# Designing a small binder for a universal stress protein

An arginine sits on a loop of our target, offering a positive charge at the tip of a long, flexible stem. Nearby lie a hydrophobic strand and a helix carrying both charges. The target is a universal stress protein from unclassified Betaproteobacteria, and our binder has 92 residues.

The target: MTWINAHPDAPRMIRAMFKRILVPVDASPAASAGLRLAIKLACDQKARLRLVHLGKHIPPARRKNDGMTVQELFEAMRKQGRKLLERQAALCRARGVRADTALYVGLAGQPAKLVLAEARKWRADLIVMGTHGRSGLRRIVMGSDAEKVIHAAPVPVLLTRK

The starting binder: MKLKIILIEGDEEVEDPLSDIAFHFPVDPNLSDEEKKKIAKELVKKFERAIKIALDDLGLPDGTTVVIQASTGDEPGYINIAVDAYPDEEEQ

Structure prediction before any mutation:
């Protein structure tokens, strides 16, 4: 359980900046905006990043149209995800930011659960996400992955739109 | 400073922006509203540098009005710091 005021001897819990920032990434413009912001924060605060990619966007019914087995499809998704993560991590390193990666590949799953699991495992102190919502971020976007992360996150979540 | 920054404390209604940033801070769900307001004020001050970095990332035109509002609202267990940008009427 990680509340901001759970450490009474640390009333300066955010004076120390964020040091371990988890960033969900994919090829979308929203994810690119989130990564861009996370890189700027990491440069300023000398934080490291962990980039998380979830390769789950291929419907199961279409995976056998090309004669591929499910396992061959998963391996193609893993290869594609590793390439994406390496490109994104290289962008971080080009700006002098330490970054590593985590890849999750599955047919179905809740992206928010995977992001939260990685945040706990890696001991993130911030999650940065880009969103595409048409409503302002002051209100929780109902049903979105961002909403699901916010409701269960043990650490602050920074959202950016546009 | 190229931005006009307005700080609003409390849960006042504002217009939806086209560009914004939000920080959602988990807090003890048993905190009173008064305790949440005190923490929210501290968070805005301590988080000011990160807020400025996020604002710079939005690439806002000079003269843009920015409203920063800490919501202690209806949801137990969260403090939301909304940073809403309202570019000037004139487009460049």
């Amino acid at each position: 359980m990680t509340w901001i005021n759970a450490h009474p001897d640390a009333p300066r819990m955010i004076r120390a900046m964020f040091k371990r920032i988890l960033v969900p990434v994919d090829a979308s413009p929203a994810a690119s905006a989130g990564l861009r912001l996370a890189i700027k924060l990491a440069c300023d605060q000398k934080a490291r990043l962990r980039l998380v990619h979830l390769g789950k966007h291929i419907p199961p019914a279409r995976r056998k149209n090309d004669g591929m087995t499910v396992q061959e499809l998963f391996e193609a998704m893993r290869k594609q995800g590793r390439k994406l993560l390496e490109r994104q991590a290289a962008l971080c390193r080009a700006r002098g930011v330490r970054a590593d990666t985590a890849l999750y590949v599955g047919l179905a799953g809740q992206p928010a659960k995977l992001v939260l699991a990685e945040a706990r495992k890696w001991r993130a102190d911030l999650i940065v996400m880009g969103t595409h919502g048409r409503s302002g971020l002051r209100r929780i976007v109902m049903g979105s992955d961002a909403e699901k992360v916010i409701h269960a996150a043990p650490v602050p979540v920074l959202l950016t739109r546009k | 400073m190229k931005l006009k920054i307005i700080l609003i404390e409390g849960d006042e209604e504002v217009e939806d922006p086209l560009s914004d940033i939000a920080f959602h801070f988990p807090v003890d769900p048993n905190l009173s509203d008064e305790e949440k307001k005190k923490i929210a004020k501290e968070l805005v001050k301590k988080f000011e540098r990160a807020i400025k970095i996020a604002l710079d990332d939005l690439g806002l035109p000079d003269g843009t009005t920015v409203v920063i509002q800490a919501s202690t609202g209806d949801e137990p267990g969260y403090i939301n710091i909304a940073v809403d940008a309202y570019p000037d009427e004139e487009e460049q």

Every structure here is predicted, and every verdict on binding is computed from those models rather than measured.

That arginine is the target's Arg138. The binder's second strand pairs with the target's Val157 to Arg161, while its first helix lies against the target's helix. Each round makes substitutions in the template, our best binder so far.

## The arginine loop and the paired strands

Round one puts isoleucine in place of Lys41, a helix residue without steady target contact, and glutamate in place of Asp84, which grazes the target's Arg138. Predicted affinity holds level. The longer acid forms a salt bridge with Arg138, perhaps too exposed to matter, and we keep the template.

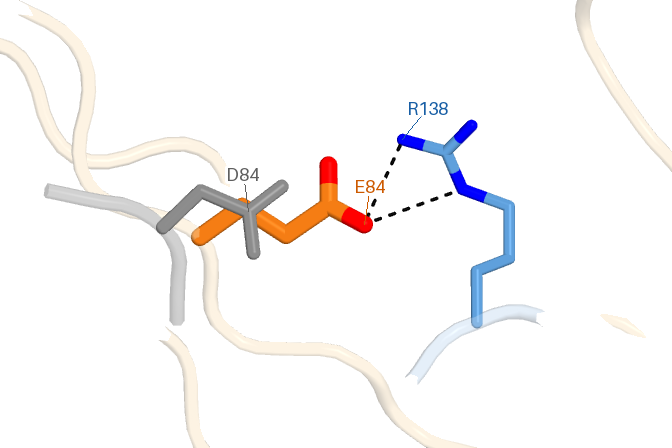
Glutamate in place of Asp84 near the target's Arg138, with the old side chain gray, the new one orange and target residues blue. Dashes in these pictures mark polar contacts in a single prediction; the text goes by what most predictions agree on, which may be fewer bonds.

Round two brings serine in place of Asp20, which touches the target's Leu137 and forms a salt bridge with Arg161, and histidine in place of Phe47, which rests on the target's Phe18. The pair is predicted to strengthen binding and becomes the template. Ser20 gives up the salt bridge but keeps the backbone pairing with Arg161, while His47 touches the target's Ala16 as well as Phe18. A small, neutral residue may fit better beside Leu137, though either substitution could be responsible.

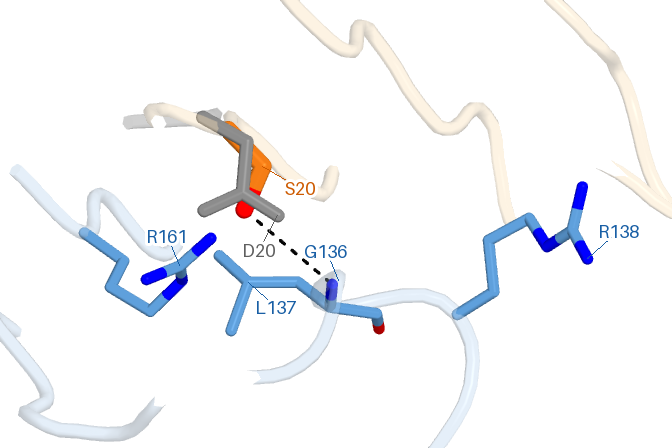
Serine in place of Asp20, with the target's Leu137 and Arg161.

In round three, we have tyrosine in place of Val14, which brushes the target's Arg138, and glutamine in place of Ser20. We also have asparagine in place of both Arg49, salt-bridged to the target's Asp44, and Ile53, nestled against the target's Lys40, Leu41 and Asp44. Predicted affinity falls sharply, and the set is dropped. The binder has no reliable placement, so we can only suspect lost helix contacts or crowding at position 20.

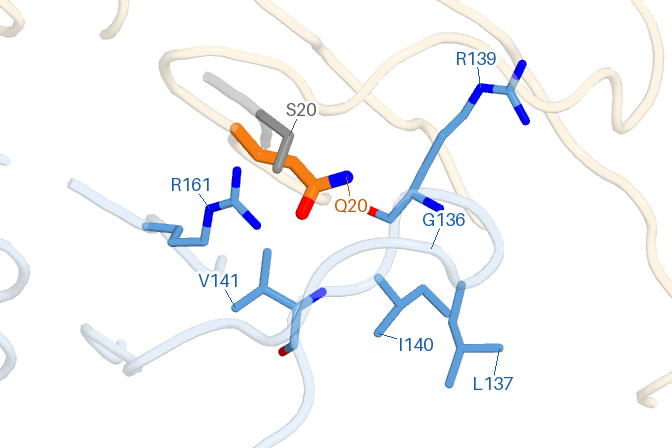
Glutamine in place of Ser20, with the target's Leu137 and Arg161.

Round four tries lysine in place of Ile5 and isoleucine in place of Val44, both away from the target. On the pairing strand, it adds glycine in place of Ser19, which skims the target's Arg161 and Lys162, and arginine in place of Ile21, loosely touching Leu137 and Leu158 to Thr160. Together they are predicted to stabilize the complex, and all are carried forward. Arg21 lies against Thr160 and hydrogen-bonds to the backbone of Arg161, which isoleucine's side chain cannot do. That is a plausible contribution, but it is not isolated.

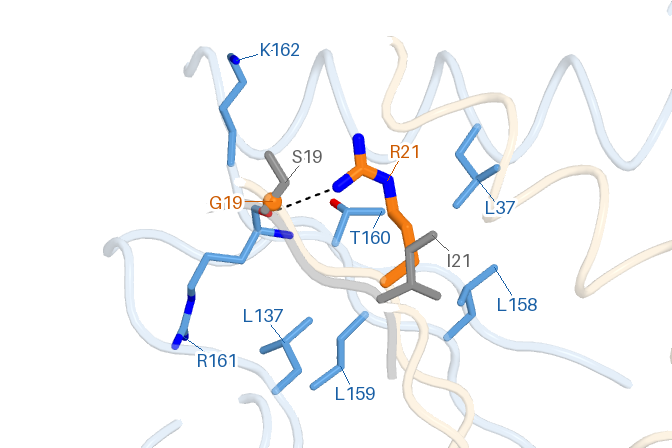
Arginine in place of Ile21 and glycine in place of Ser19, beside the target's Thr160, Arg161 and Lys162.

## The rim and the binder's helix

Round five uses methionine in place of Asp16, lightly touching the target's Arg134 to Gly136, and isoleucine in place of Lys52, which has no steady partner. This variant is predicted to bind worse and is set aside. Met16 does lean on Arg134, but an acid may suit this positive neighborhood better, or an exposed isoleucine may be unfavorable.

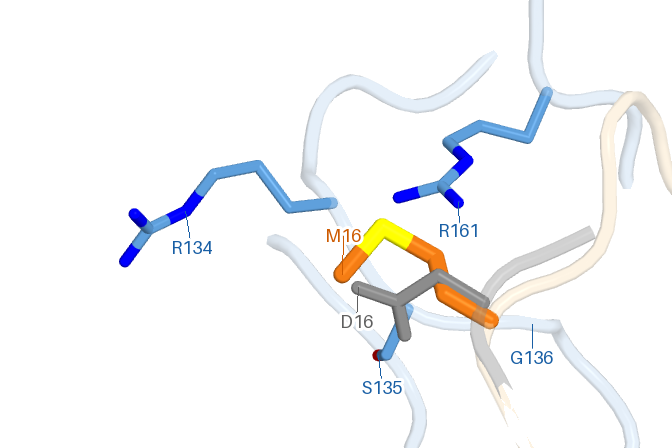
Methionine in place of Asp16, near the target's Arg134, Ser135 and Gly136.

Round six introduces lysine in place of Leu3 and isoleucine in place of Glu48, neither of which steadily touches the target. Predicted binding is essentially unchanged, so the template stays. Ile48 meets the target's Arg15, to no apparent benefit.

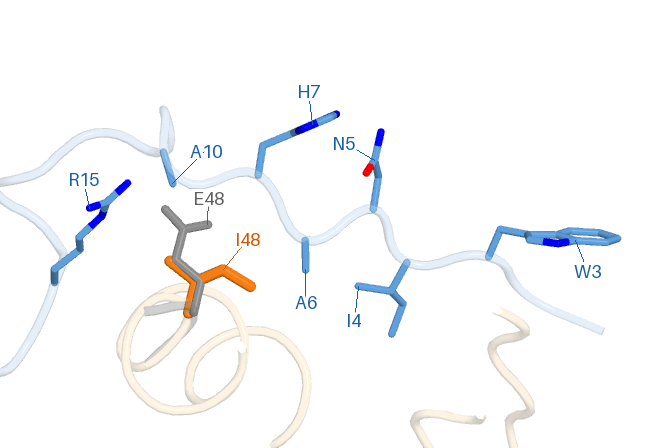
Isoleucine in place of Glu48, with the target's Trp3 and Arg15.

Round seven repeats isoleucine in place of Glu48, with aspartate in place of Gly10, a loop residue lacking steady contact. Predicted affinity hardly moves, and neither is kept. Asp10 only grazes the target's Arg138, and Ile48 now finds the target's Trp3.

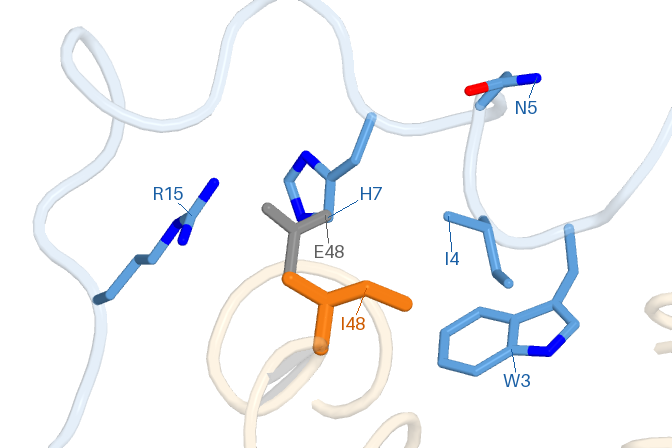
Isoleucine in place of Glu48, near the target's Trp3, Ile4 and Arg15.

Round eight takes arginine in place of Lys45 and valine in place of Leu55, two helix residues with no firm hold on the target. The complex is predicted to be about as stable, and we leave both behind. Their new contacts near the target's amino terminus are only glancing.

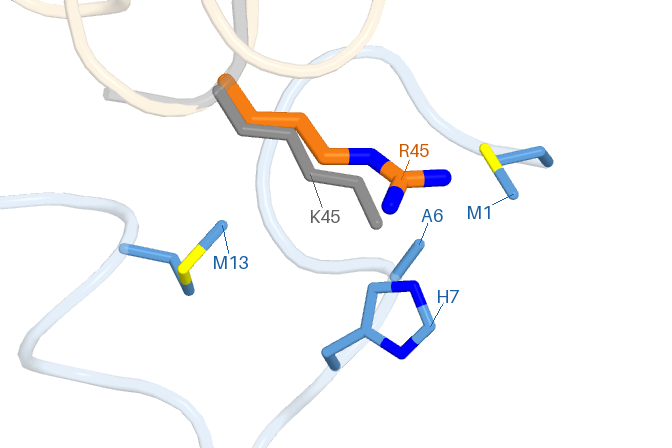
Arginine in place of Lys45, near the target's His7 and Met13.

For round nine, we combine alanine in place of Gly10 with isoleucine in place of Glu48, again at positions without steady partners. No real change in binding is predicted, and the template stands. This time neither holds a contact. Ile48's shifting partners suggest that this end of the target offers no settled pocket.

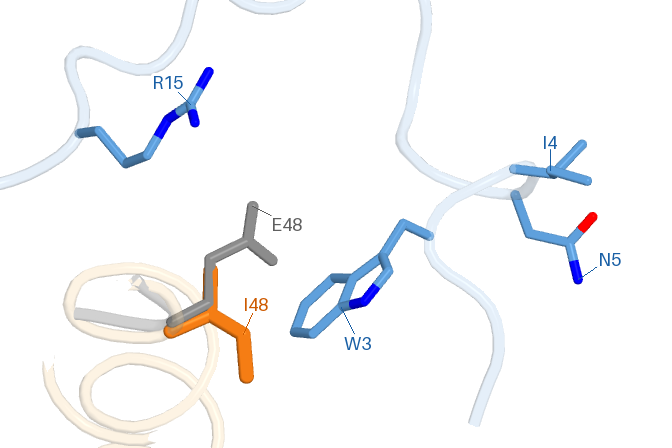
Isoleucine in place of Glu48, with the target's Trp3, Asn5 and Arg15.

## Along the pairing strand

Round ten places phenylalanine in place of Leu18, which skims the target's Lys162, and lysine in place of Phe25, which covers the target's Pro156. The combination is predicted to impair binding severely and is discarded. No dependable complex emerges. Trading a ring against proline for a charge seems costly, although the added bulk at 18 may also matter.

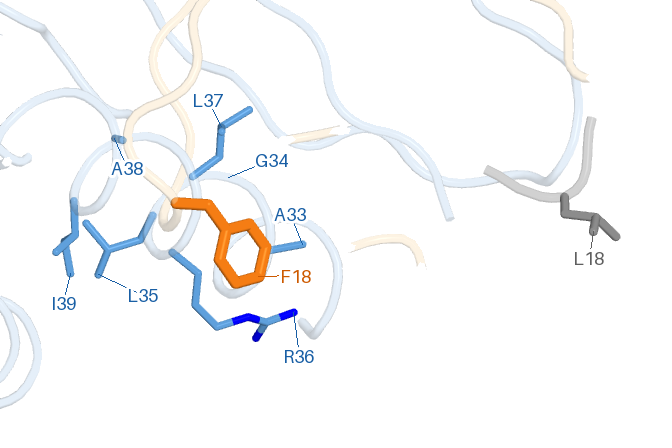
Phenylalanine in place of Leu18, with the variant laid onto the earlier design's pose near the target's Arg36 and Leu37.

Round eleven offers tyrosine in place of Glu13, clear of the target, and leucine in place of His24, which touches the target's Ile150 and Leu159 and pairs with Val157's backbone. Predicted affinity is much the same, so His24 and Glu13 stay. Leu24 preserves those contacts and adds the target's Ile140, suggesting that this patch accepts either side chain.

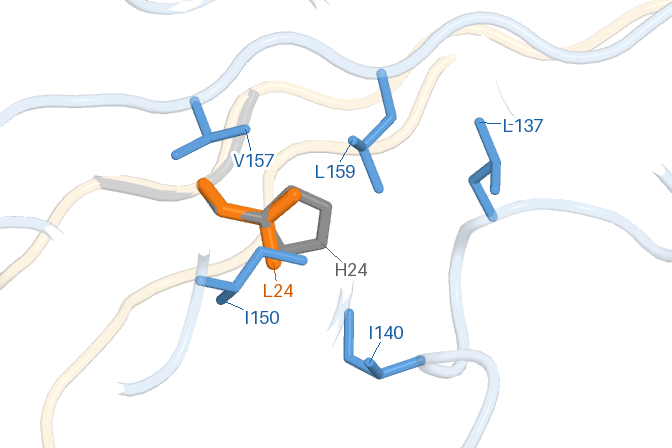
Leucine in place of His24, among the target's Ile140, Ile150 and Leu159.

Round twelve has tyrosine in place of Phe23, which lies on the target's Leu158. With it come glutamine in place of Lys45, arginine in place of Glu48 and glutamate in place of Lys52, all without steady partners. The predicted effect is neutral, and none is adopted. Tyr23 keeps Leu158 and touches the target's Phe18 and Leu126, so there appears to be room for a hydroxyl.

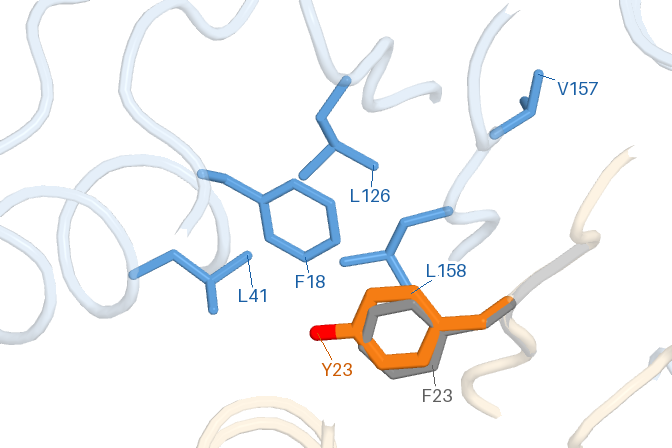
Tyrosine in place of Phe23, with the target's Phe18, Leu126 and Leu158.

Round thirteen tests lysine in place of Arg21, which engages the target's Thr160 and Arg161 backbone, and glutamate in place of the partnerless Lys52. The variant is predicted to bind about equally well, leaving the template unchanged. Lys21 rests on Thr160 and hydrogen-bonds to it, so either long, basic residue seems to serve.

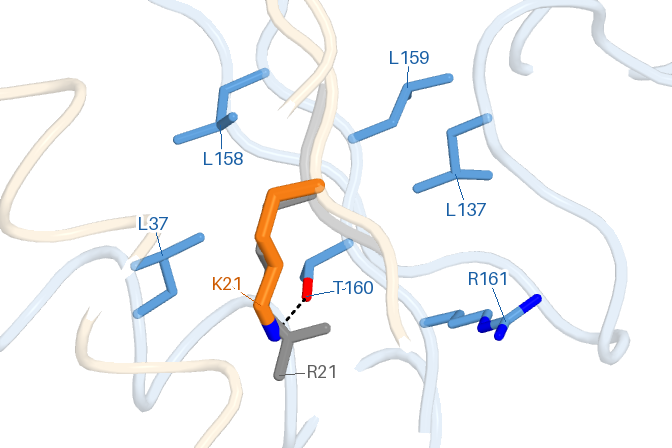
Lysine in place of Arg21, beside the target's Thr160 and Arg161.

Round fourteen sets valine in place of Ser20, now hydrogen-bonded to the backbones of the target's Leu137 and Arg161, and serine in place of Phe23, over the target's Leu158. This is predicted to destabilize the complex greatly, and we drop it. The model settles on no convincing arrangement. Valine lacks the hydroxyl and serine lacks the ring, and either loss could be to blame.

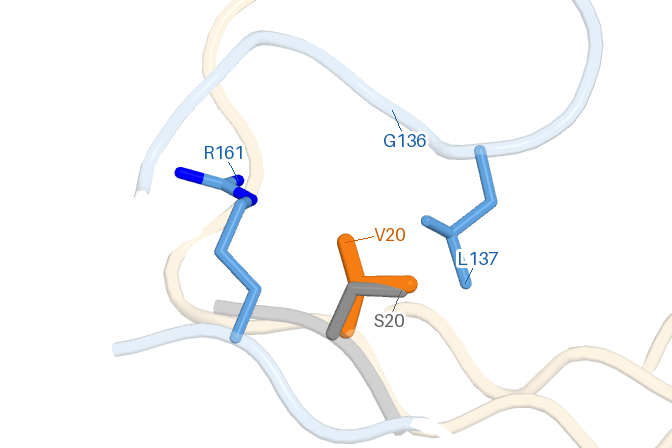
Valine in place of Ser20, near the target's Gly136, Leu137 and Arg161.

## The sheet facing the arginine

Round fifteen puts aspartate in place of Gln69, which touches and hydrogen-bonds to the target's Arg138, and isoleucine in place of Ser71, which merely brushes it. Predicted affinity rises, and both are kept. Asp69 forms a salt bridge with Arg138, while Ile71 lies against it. Matching the arginine's charge and sheltering its stem is a likely explanation, though we cannot divide the credit.

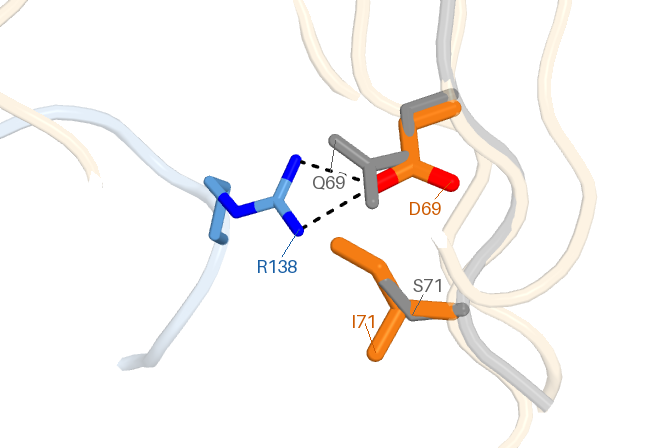
Aspartate in place of Gln69 and isoleucine in place of Ser71, at the target's Arg138.

## What this target wants

Our best design combines rounds two, four and fifteen, and is predicted to bind far better than the start: MKLKKILIEGDEEVEDPLGSRAFHFPVDPNLSDEEKKKIAKELIKKHERAIKIALDDLGLPDGTTVVIDAITGDEPGYINIAVDAYPDEEEQ

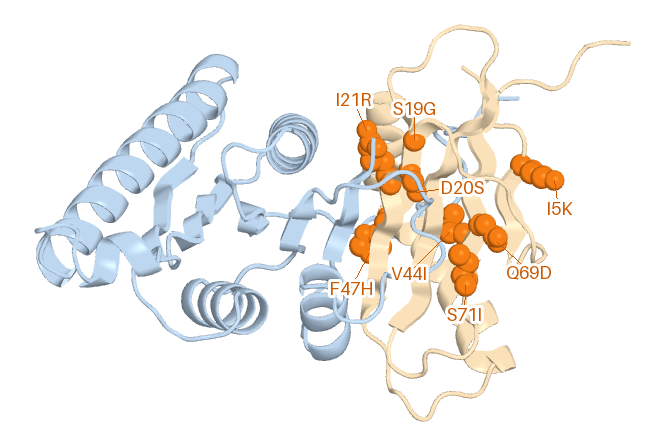
The final complex, with the target pale blue, the binder pale orange and side chains that differ from the start as orange spheres.

The predictions favor a strand paired with the target's Val157 to Arg161. Along it, the binder does well with a small, polar residue at 20, arginine or lysine at 21, an aromatic at 23, histidine or leucine at 24, and phenylalanine at 25.

On the binder's helix, the favored design keeps His47 on the target's Phe18, Ile53 on Leu41, Arg49 opposite Asp44, and Asp57 opposite Arg36 and Lys40. For the target's Arg138, the models favor an acid at binder position 69 with a nonpolar neighbor at 71, whereas the salt bridge from 84 brings no evident gain.

They argue against removing the rings at 23 and 25, enlarging Ser20, stripping the helix contacts, or making positions 16 and 52 hydrophobic, although each warning comes from combined substitutions. Changing the residues that face the target's amino-terminal segment is predicted to gain little.